# Nanobody design against a Sordariomycetes luciferase domain-containing protein

Target sequence: MSTAGGYATALVAAASATLLLVAYRDYRAYIALGPHGLPDTLWGWYTQLKLSRYARKDTTVPAPYDIEAEKERYGPHATESFLQDSSSLRQLRRGVRPTIPGFVAPQRQLSALASPEMKEQMNDFLRALVAANPAVLQHELSVLEGLVPAVQLKSHLGVAARPVFLKATKGEMIHVHPPDGSTHLTLSLADSRSVIEQGWGQRHRLSGGLLGWGYTLVYAPRDEREFDVWKGLVWAAARYCCAGIQELKHP

Starting nanobody, numbered sequentially rather than by an antibody scheme: QVQLQESGGGLVAAGGSLRLSCAASGNIDSLYAVGWYRQAPGKERELVASITIFGGKKYADSVKGRFTISRDNAKNTVYLAMASLKPEDTAVYYCAAENLLAGTRYYYDGNDIDYWGQGTQVTVSS

In silico complex, binder last:
């Protein structure tokens, strides 16, 4: 090997080793997020990496799409707001947005976490919502997270009752993440925009593609005021998702 | 561009068990979900169970607690473990798959299933 060829070989080796180290650190960060729908293995990490080609990074932009072009896909309620006495959304969420790693899946909040007590209250509220509406809602294992329960359209309603914007989620509309207390839920386009504008959440990286534009992460509530906001958003999501089916009873 | 091959059907006595397998080949990286449907004579095809690339599972009410769907990613195979079988479970069972890349367009055509297997007969005798 000539001196020039040895130099080039060494540079390629160093670059390759650097890339492997970066990939290894990314993998370690992925498995540190804990149990979720994709496996905590190299396979799960690779799967979410492959999804990056269909993923967006503009998750904090309120409406990165042309609403006139999109609303036809989402039905008659897409531009309607389902927020009622949740006027606290007109107030900004205090502080900076929480830290959310850039993985396509899972999407998790690493800062400003909900306390264990808060997560119990959140899950109690979801159970109460379903118990108040047993003809149309169920609380069953998530088709997206696997190991957590989710609020879903009742199975016996069938595929024909399922709104188009719940097709990819198989009728699932709301689930809470046990590690951090953040929530994925499906909002109208109007409400998803408002949530993001006011700093209460952000879109999933697959929203607007595999998942609908209304598929939104709501940040973990830190106190009773933020829990009141969260309850209003859960209620708005449930009402939107059921608007073509049945009027819901508030829990 | 995706082929689905079912196996494991057959005749079994009521209360018995079977495990169906669905091997996927071809452009399998394009799949979002794989599942099982069944069709009894004179009845419409109905969902039995499905599993998404995220590992989430969904079951028909009629099979909850008796059937389990699972996936072996290394073998690109989805299984349906059926226990406590009843004569009402008698049907042709089809493996079915949804495309990942049809996400923006499948909203409008209402079509959940892009690929079907050929079917395997399950018969549960009284």
């Amino acid at each position: 090997m000539s001196t020039a060829g040895g130099y080039a070989t060494a540079l390629v080796a160093a670059a390759s080793a650097t890339l492997l180290l970066v990939a290894y650190r990314d993998y370690r960060a992925y498995i540190a997020l804990g149990p979720h729908g994709l496996p905590d293995t190299l396979w799960g990490w690779y799967t979410q990496l492959k999804l990056s080609r269909y993923a967006r990074k503009d998750t904090t932009v309120p409406a990165p799409y042309d609403i006139e072009a999109e609303k036809e896909r989402y039905g008659p309620h897409a531009t309607e707001s389902f927020l009622q006495d949740s006027s606290s959304l007109r107030q900004l969420r205090r502080g900076v947005r929480p830290t959310i790693p850039g993985f396509v899946a899972p999407q998790r909040q690493l800062s400003a976490l909900a306390s264990p007590e808060m997560k119990e209250q959140m899950n109690d509220f979801l159970r109460a919502l379903v118990a108040a509406n047993p003809a149309v809602l169920q609380h069953e294992l998530s088709v997206l997270e696997g190991l957590v329960p989710a609020v879903q359209l009742k199975s016996h309603l069938g595929v024909a009752a399922r709104p188009v914007f719940l097709k990819a989620t198989k009728g699932e509309m709301i689930h809470v993440h046990p590690p951090d207390g953040s929530t994925h839920l499906t909002l109208s386009l109007a409400d998803s925009r408002s949530v993001i504008e006011q700093g209460w959440g952000q879109r999933h990286r697959l929203s607007g593609g595999l998942l609908g534009w209304g598929y939104t992460l709501v940040y973990a509530p830190r106190d009773e005021r933020e829990f009141d906001v969260w309850k209003g958003l859960v209620w708005a999501a449930a009402r939107y998702c059921c608007a073509g089916i049945q009027e819901l009873k508030h829990p | 561009q995706v082929q689905l091959q079912e196996s494991g059907g057959g005749l079994v006595a009521a209360g018995g068990s079977l495990r169906l397998s669905c091997a996927a080949s071809g452009n399998i990286d394009s799949l979002y979900a794989v599942g099982w449907y069944r069709q009894a004579p004179g009845k419409e095809r109905e969902l039995v169970a499905s599993i998404t690339i995220f590992g989430g599972k969904k079951y028909a009410d009629s099979v909850k607690g008796r059937f389990t769907i699972s996936r072996d990613n290394a073998k690109n195979t989805v299984y349906l473990a059926m226990a406590s079988l009843k004569p009402e479970d008698t049907a042709v069972y089809y493996c079915a798959a949804e495309n990942l890349l049809a996400g923006t367009r499948y909203y409008y055509d209402g079509n959940d299933i892009d690929y079907w297997g050929q079917g395997t007969q399950v018969t549960v005798s009284s």

All structures and binding effects here are computed, not measured, and may be mistaken.

## 1. Variant Y32I+K57H

Y32I+K57H is far inferior to the parent sequence by the score. In the parent, Tyr32 of CDR1 rests against the target's Ala168 and hydrogen bonds to its backbone, while Lys57 of CDR2 only grazes target Ser142 and Val143. The variant cannot be placed reliably on the target. Isoleucine is shorter than tyrosine and has no hydroxyl, so losing the Ala168 anchor is a plausible cause, although His57 may contribute.

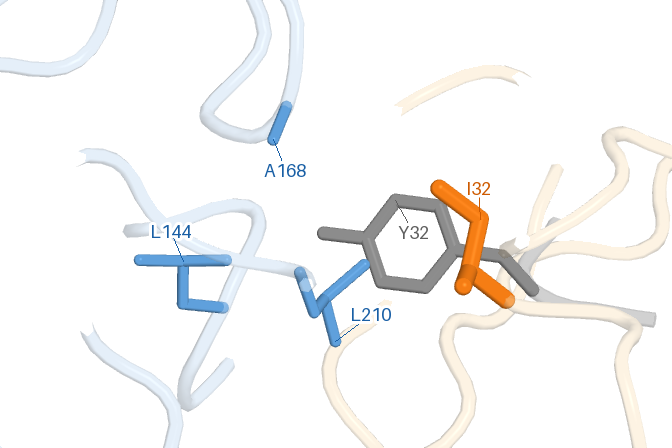
Y32I near target Leu144, Ala168 and Leu210, with the old side chain in gray, the new one in orange and target residues in blue. Throughout, dashed lines are the polar contacts of just the one model drawn; only those that persist from model to model count as bonds in the text.

## 2. Variant Y32W+G56D

Predicted affinity is much lower with Y32W+G56D, and no dependable binding mode emerges. Tryptophan keeps an aromatic ring at binder position 32, but it is wider and cannot put a hydrogen bond donor where the tyrosine hydroxyl sits. In CDR2, Gly56 normally forms a backbone-to-backbone hydrogen bond with target Val143, and aspartate adds bulk and charge at that close approach. Either change could be responsible.

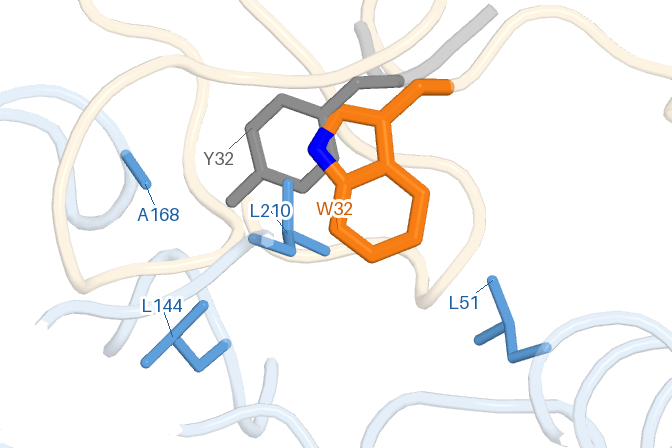
Y32W, laid onto the parent's pose, with target Leu51, Leu144, Ala168 and Leu210.

## 3. Variant Y32E+Y59T

Y32E+Y59T is predicted to destabilize the complex severely. Again the model finds no convincing placement. The binder's Tyr59 has no persistent target contact, which points suspicion at position 32. Glutamate lacks the ring that lies against target Ala168, and its carboxylate cannot donate a hydrogen bond. Isoleucine, tryptophan and glutamate all fare badly here, suggesting that tyrosine's shape and hydroxyl matter together, though each comes with a second change.

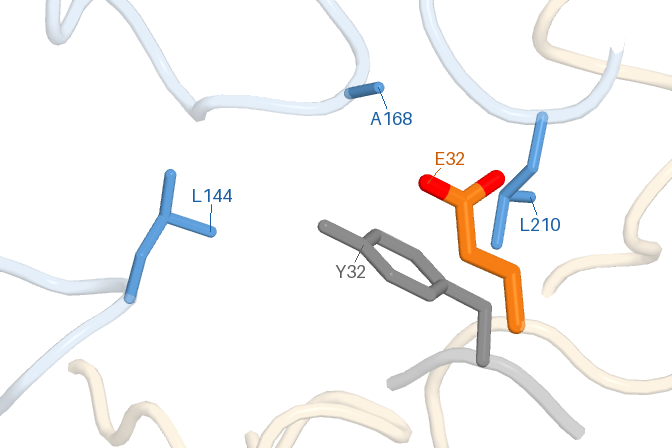
Y32E beside target Leu144, Ala168 and Leu210.

## 4. Variant F54Q+G56M

With F54Q+G56M, predicted binding is sharply reduced. The parent's Phe54, in CDR2, sits against target Ala105, Leu144 and Leu206, and its backbone hydrogen bonds to that of target Leu38. Polar glutamine is probably a poor substitute in such hydrophobic surroundings, and Met56 adds a long side chain where the binder meets the backbone of target Val143. The variant's pose is too uncertain to separate these effects.

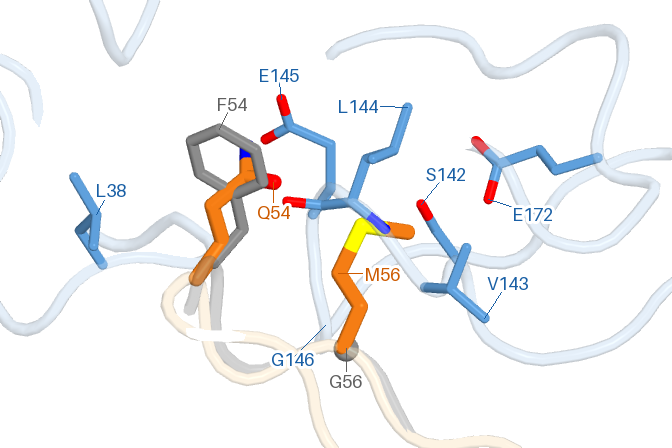
F54Q+G56M, laid onto the parent's pose, with target residues including Leu38, Val143, Leu144 and Glu172.

## 5. Variant G56Y+D112G

G56Y+D112G is predicted to diminish binding greatly, leaving no trustworthy pose. The binder's Asp112, in CDR3, makes no lasting target contact in the parent, whereas Gly56 pairs with the backbone of target Val143. A large ring at position 56 may prevent that pairing. Glycine at 112 could also loosen CDR3, so the tyrosine cannot take all the blame.

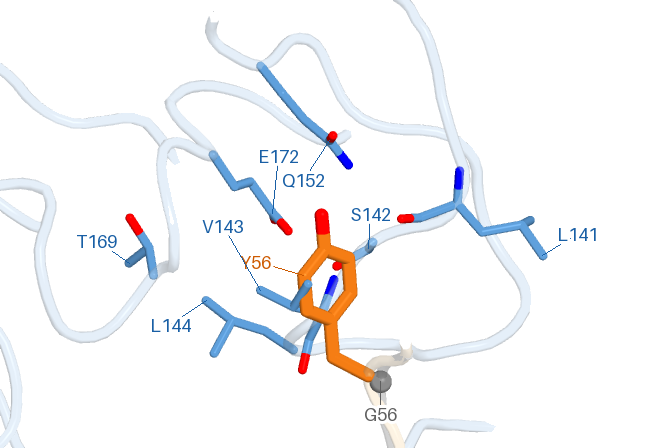
G56Y, laid onto the parent's pose, with target residues including Leu141, Ser142, Val143 and Leu144.

## 6. Variant F54Y+Y106G

For F54Y+Y106G, predicted affinity is far lower than the parent's. This variant also lacks a reliable pose. Tyrosine at binder position 54 adds only a hydroxyl, but that group may be costly to bury near target Leu144 and Leu206. The binder's Tyr106 merely brushes target Lys167, Ala168 and Leu210, yet replacing it with glycine could make CDR3 more flexible. Both explanations remain open.

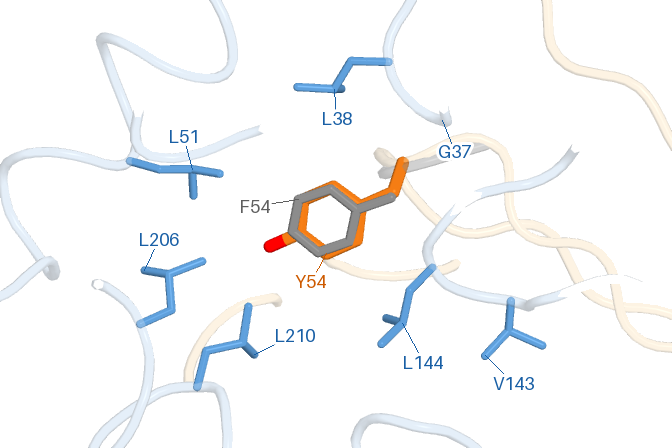
F54Y, laid onto the parent's pose, with target residues including Leu38, Leu51, Leu144 and Leu206.

## 7. Variant I53V+K58L

I53V+K58L is predicted to boost binding, and it becomes the parent sequence. Both changes are in CDR2. Ile53 packs against target Leu51, whereas the smaller Val53 only skims target Leu38 and Thr47. Leu58 keeps the lysine's contact with target Val143 and also reaches target Lys170. Elsewhere, the binder's framework residue Asp61 gains a hydrogen bond to target Ser155.

Leucine plausibly suits the nonpolar Val143, and it removes a positive charge close to Lys170. That makes K58L the easier change to rationalize, but it is not tested alone.

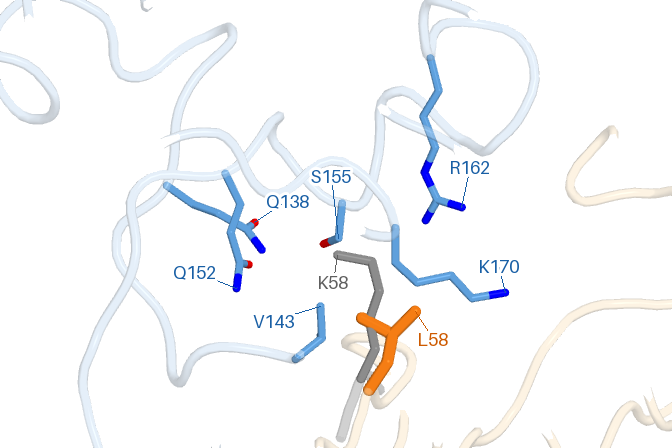
K58L with target residues including Val143, Ser155 and Lys170.

## 8. Variant V53I+K57T+Y106N

Predicted binding is essentially unchanged by V53I+K57T+Y106N, so the parent stays. Ile53 recovers its contact with target Leu51, and Thr57 touches target Val143 as lightly as the lysine does. In the current parent, the binder's Tyr106 hydrogen bonds to target Arg73 and Tyr74 and packs against them and the loop from Gly209 to Gly212. Asn106 keeps none of this.

The pose also shifts. The binder's Phe54 trades its backbone bond to target Leu38 for packing against that residue, and leaves target Leu206 and Leu210. The binder's Thr104 and Asp112 gain contacts with target Gly209 and Lys167, respectively. These gains may offset the losses, but Tyr106 appears less important than its contacts suggest.

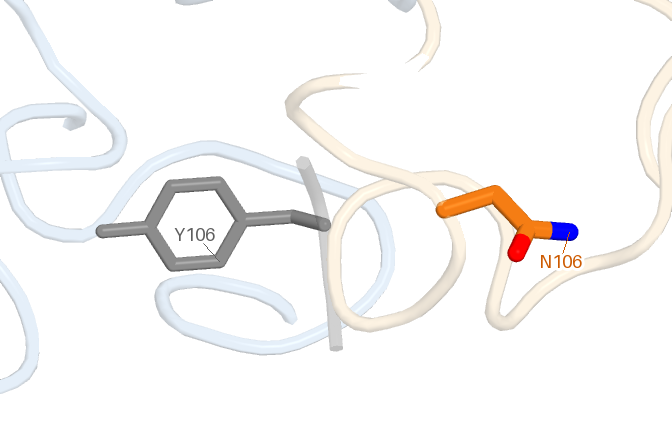
Y106N, with the old binder laid onto the new pose and no target residue close enough to be drawn.

## 9. Variant G56S+G110L+N111I

G56S+G110L+N111I is inferior by the score and is not kept. Gly56 only lightly touches the target in this parent, while Ser56 packs against target Val143 and hydrogen bonds to the backbones of Val143 and Leu144. However, the binder's Phe54 loses target Leu206 and Leu210 while gaining Leu38, and its Asp61 loses the bond to target Ser155.

In CDR3, Leu110 and Ile111 give up faint contacts around target Val159 and Lys167, adding hydrophobic surface with no steady partner. The new hydrogen bonds seem insufficient to pay for the disturbances elsewhere.

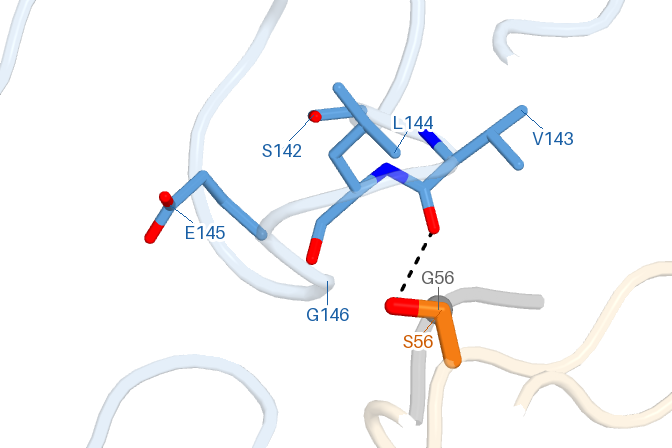
G56S beside the target stretch from Ser142 to Gly146.

## 10. Variant Y106W+D109Q

Y106W+D109Q leaves predicted affinity about level, and the parent is retained. The binder's Trp106 packs only against target Tyr74, giving up the tyrosine's hydrogen bonds and its contacts with target Arg73 and the Gly209 loop. Gln109 loses the aspartate's slight contact with target Val159 and Lys167. The contacts do not explain the level result, unless this part of CDR3 contributes little.

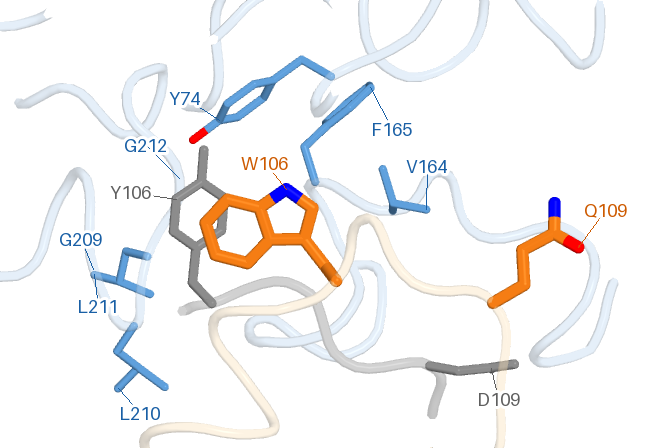
Y106W+D109Q, with the old binder laid onto the new pose and target residues including Tyr74, Val164 and Leu210.

## 11. Variant T52I+G56P+Y106V

T52I+G56P+Y106V is neither superior nor inferior by the score, so its changes are dropped. The binder's Thr52 just grazes target Val143 in the parent, whereas Ile52 packs against Val143 and Leu144. Pro56 lies against target Gly37 and the stretch from Val143 to Gly146. Val106 retains only weak contact with target Arg73 and Val164. The pose moves, bringing the binder's Thr104 onto target Gly209 and breaking the bond from its Asp61 to target Ser155.

Extra nonpolar packing in CDR2 may balance these losses. Position 56 can evidently hold something other than glycine, at least a compact ring in this combination and pose.

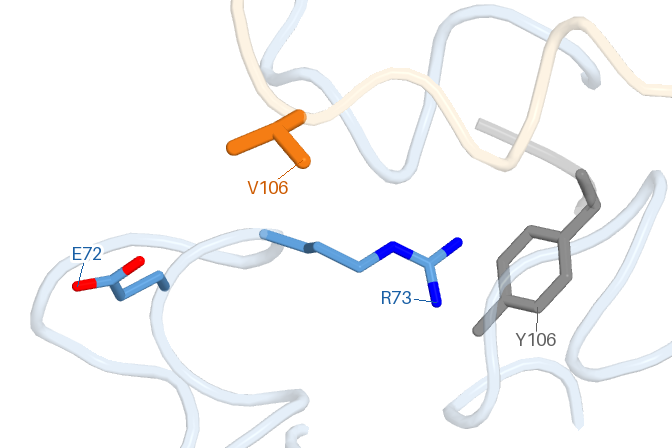
Y106V, with the old binder laid onto the new pose, near target Glu72 and Arg73.

## 12. Variant Y107D+G110N

With Y107D+G110N, predicted binding is about the same, and the parent stands. The binder's Tyr107 makes only glancing contact with target Val164. Asp107 and Asn110 each graze target Lys167, with no salt bridge, while the binder's Thr104 gains packing on target Gly209 and Leu210. Both changed positions seem peripheral, and simply placing an acid near a lysine brings no evident benefit here.

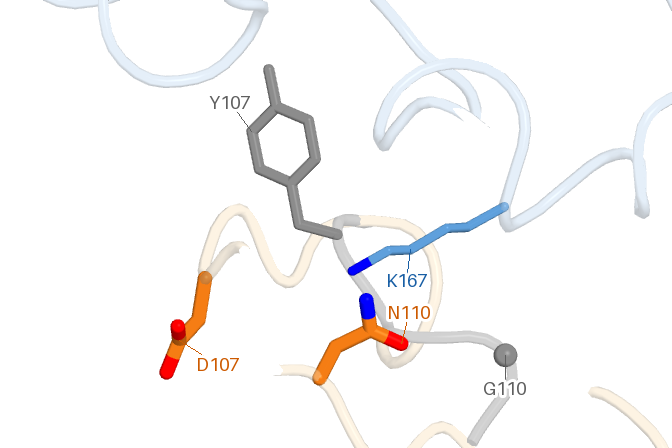
Y107D+G110N near target Lys167.

## 13. Variant K57A+L101E+N111D

K57A+L101E+N111D is predicted to stabilize the complex and is carried forward as the parent sequence. In CDR3, Leu101 packs against target Tyr54, and Glu101 replaces that packing with a hydrogen bond. Ala57 lightly touches target Leu141 through Val143, and Asp111 has no steady contact, where the asparagine grazes target Val159.

The binder's Gly56 regains its backbone bond to target Val143, and its Asp112 forms a salt bridge with target Lys167. The binder's Tyr32 and Phe54 both lose contact with target Leu210. All three changes make the binder more negative, which may suit a site bearing Lys50, Arg73, Lys167 and Lys170. Their individual contributions are unresolved.

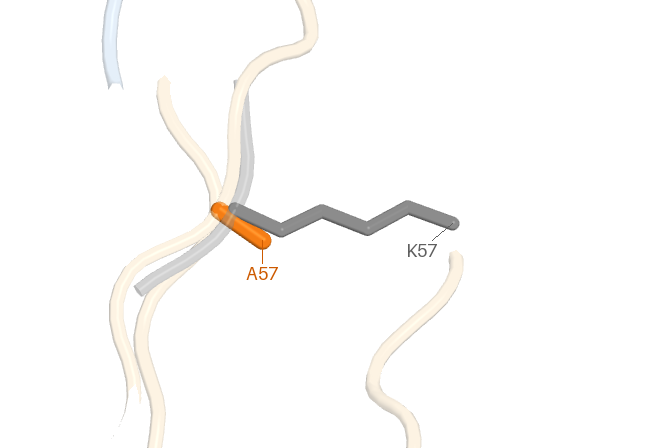
K57A, with no target residue close enough to be drawn.

## 14. Variant G56K+Y106G

Predicted binding is greatly reduced by G56K+Y106G, and neither change is kept. Lys56 packs against target Val143 and Gly146 but loses the glycine's backbone bond to Val143. The binder's Thr52 also loses its hydrogen bond to that backbone. Gly106 hardly reaches target Arg73, on which the tyrosine packs. The pose shifts, and the binder's Tyr32 regains contact with target Leu210.

A long side chain at 56 may displace CDR2 from its backbone partner. Still, both variants containing Y106G fare very badly, so added CDR3 flexibility is also a candidate.

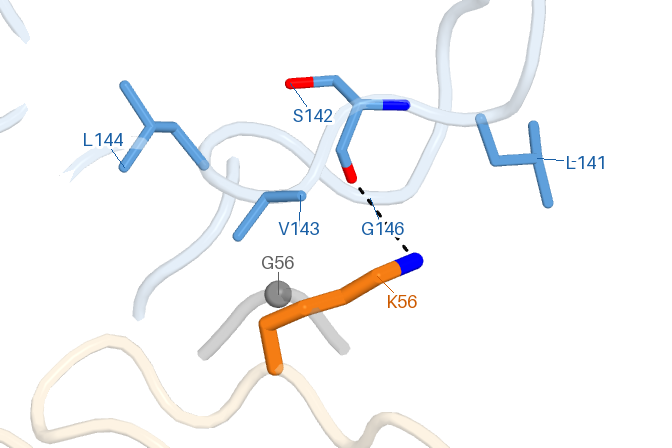
G56K with target Leu141, Ser142, Val143, Leu144 and Gly146.

## The best design and what the target favors

The best design is variant 13, carrying I53V+K57A+K58L+L101E+N111D. It is far superior to the starting nanobody by the score, and its interface is predicted with confidence.

Final sequence: QVQLQESGGGLVAAGGSLRLSCAASGNIDSLYAVGWYRQAPGKERELVASITVFGGALYADSVKGRFTISRDNAKNTVYLAMASLKPEDTAVYYCAAENLEAGTRYYYDGDDIDYWGQGTQVTVSS

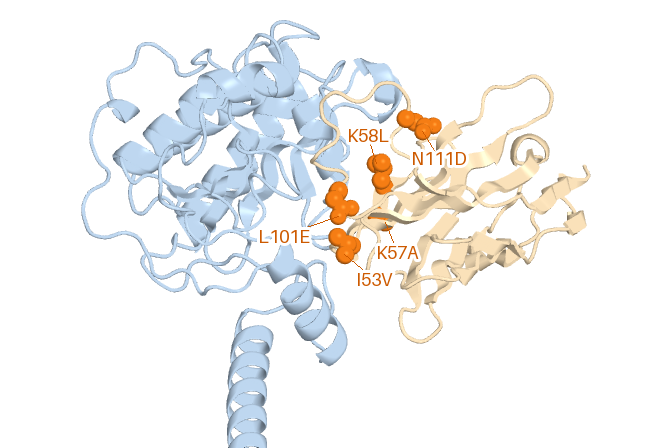
The final complex, with the target in pale blue, the binder in pale orange and side chains that differ from the start as orange spheres.

The predictions favor keeping the binder's Tyr32 against target Ala168 and its Phe54 among target Leu51, Leu144 and Leu206. Every replacement tried at these positions accompanies a large predicted loss, though always alongside another change. CDR2 does best close to target Val143, with Thr52 and Gly56 bonding to its backbone and Leu58 covering its side chain. Binder position 53 accepts valine or isoleucine beside target Leu51, and position 57 can be small and neutral.

Around this core, the favored design pairs the binder's Asp29, Glu98 and Asp112 with target Lys50, Lys170 and Lys167, respectively. Its Glu101 and Asp61 hydrogen bond to target Tyr54 and Ser155. Its Leu100 packs against target Tyr54 and Leu210, and its Asn73 against target Trp43.

The predictions argue against large or charged residues at binder position 56, polar groups at 54 and hydrophobic additions at 110 and 111. Binder position 106 tolerates asparagine, tryptophan and valine in the combinations tried, but glycine there is best avoided.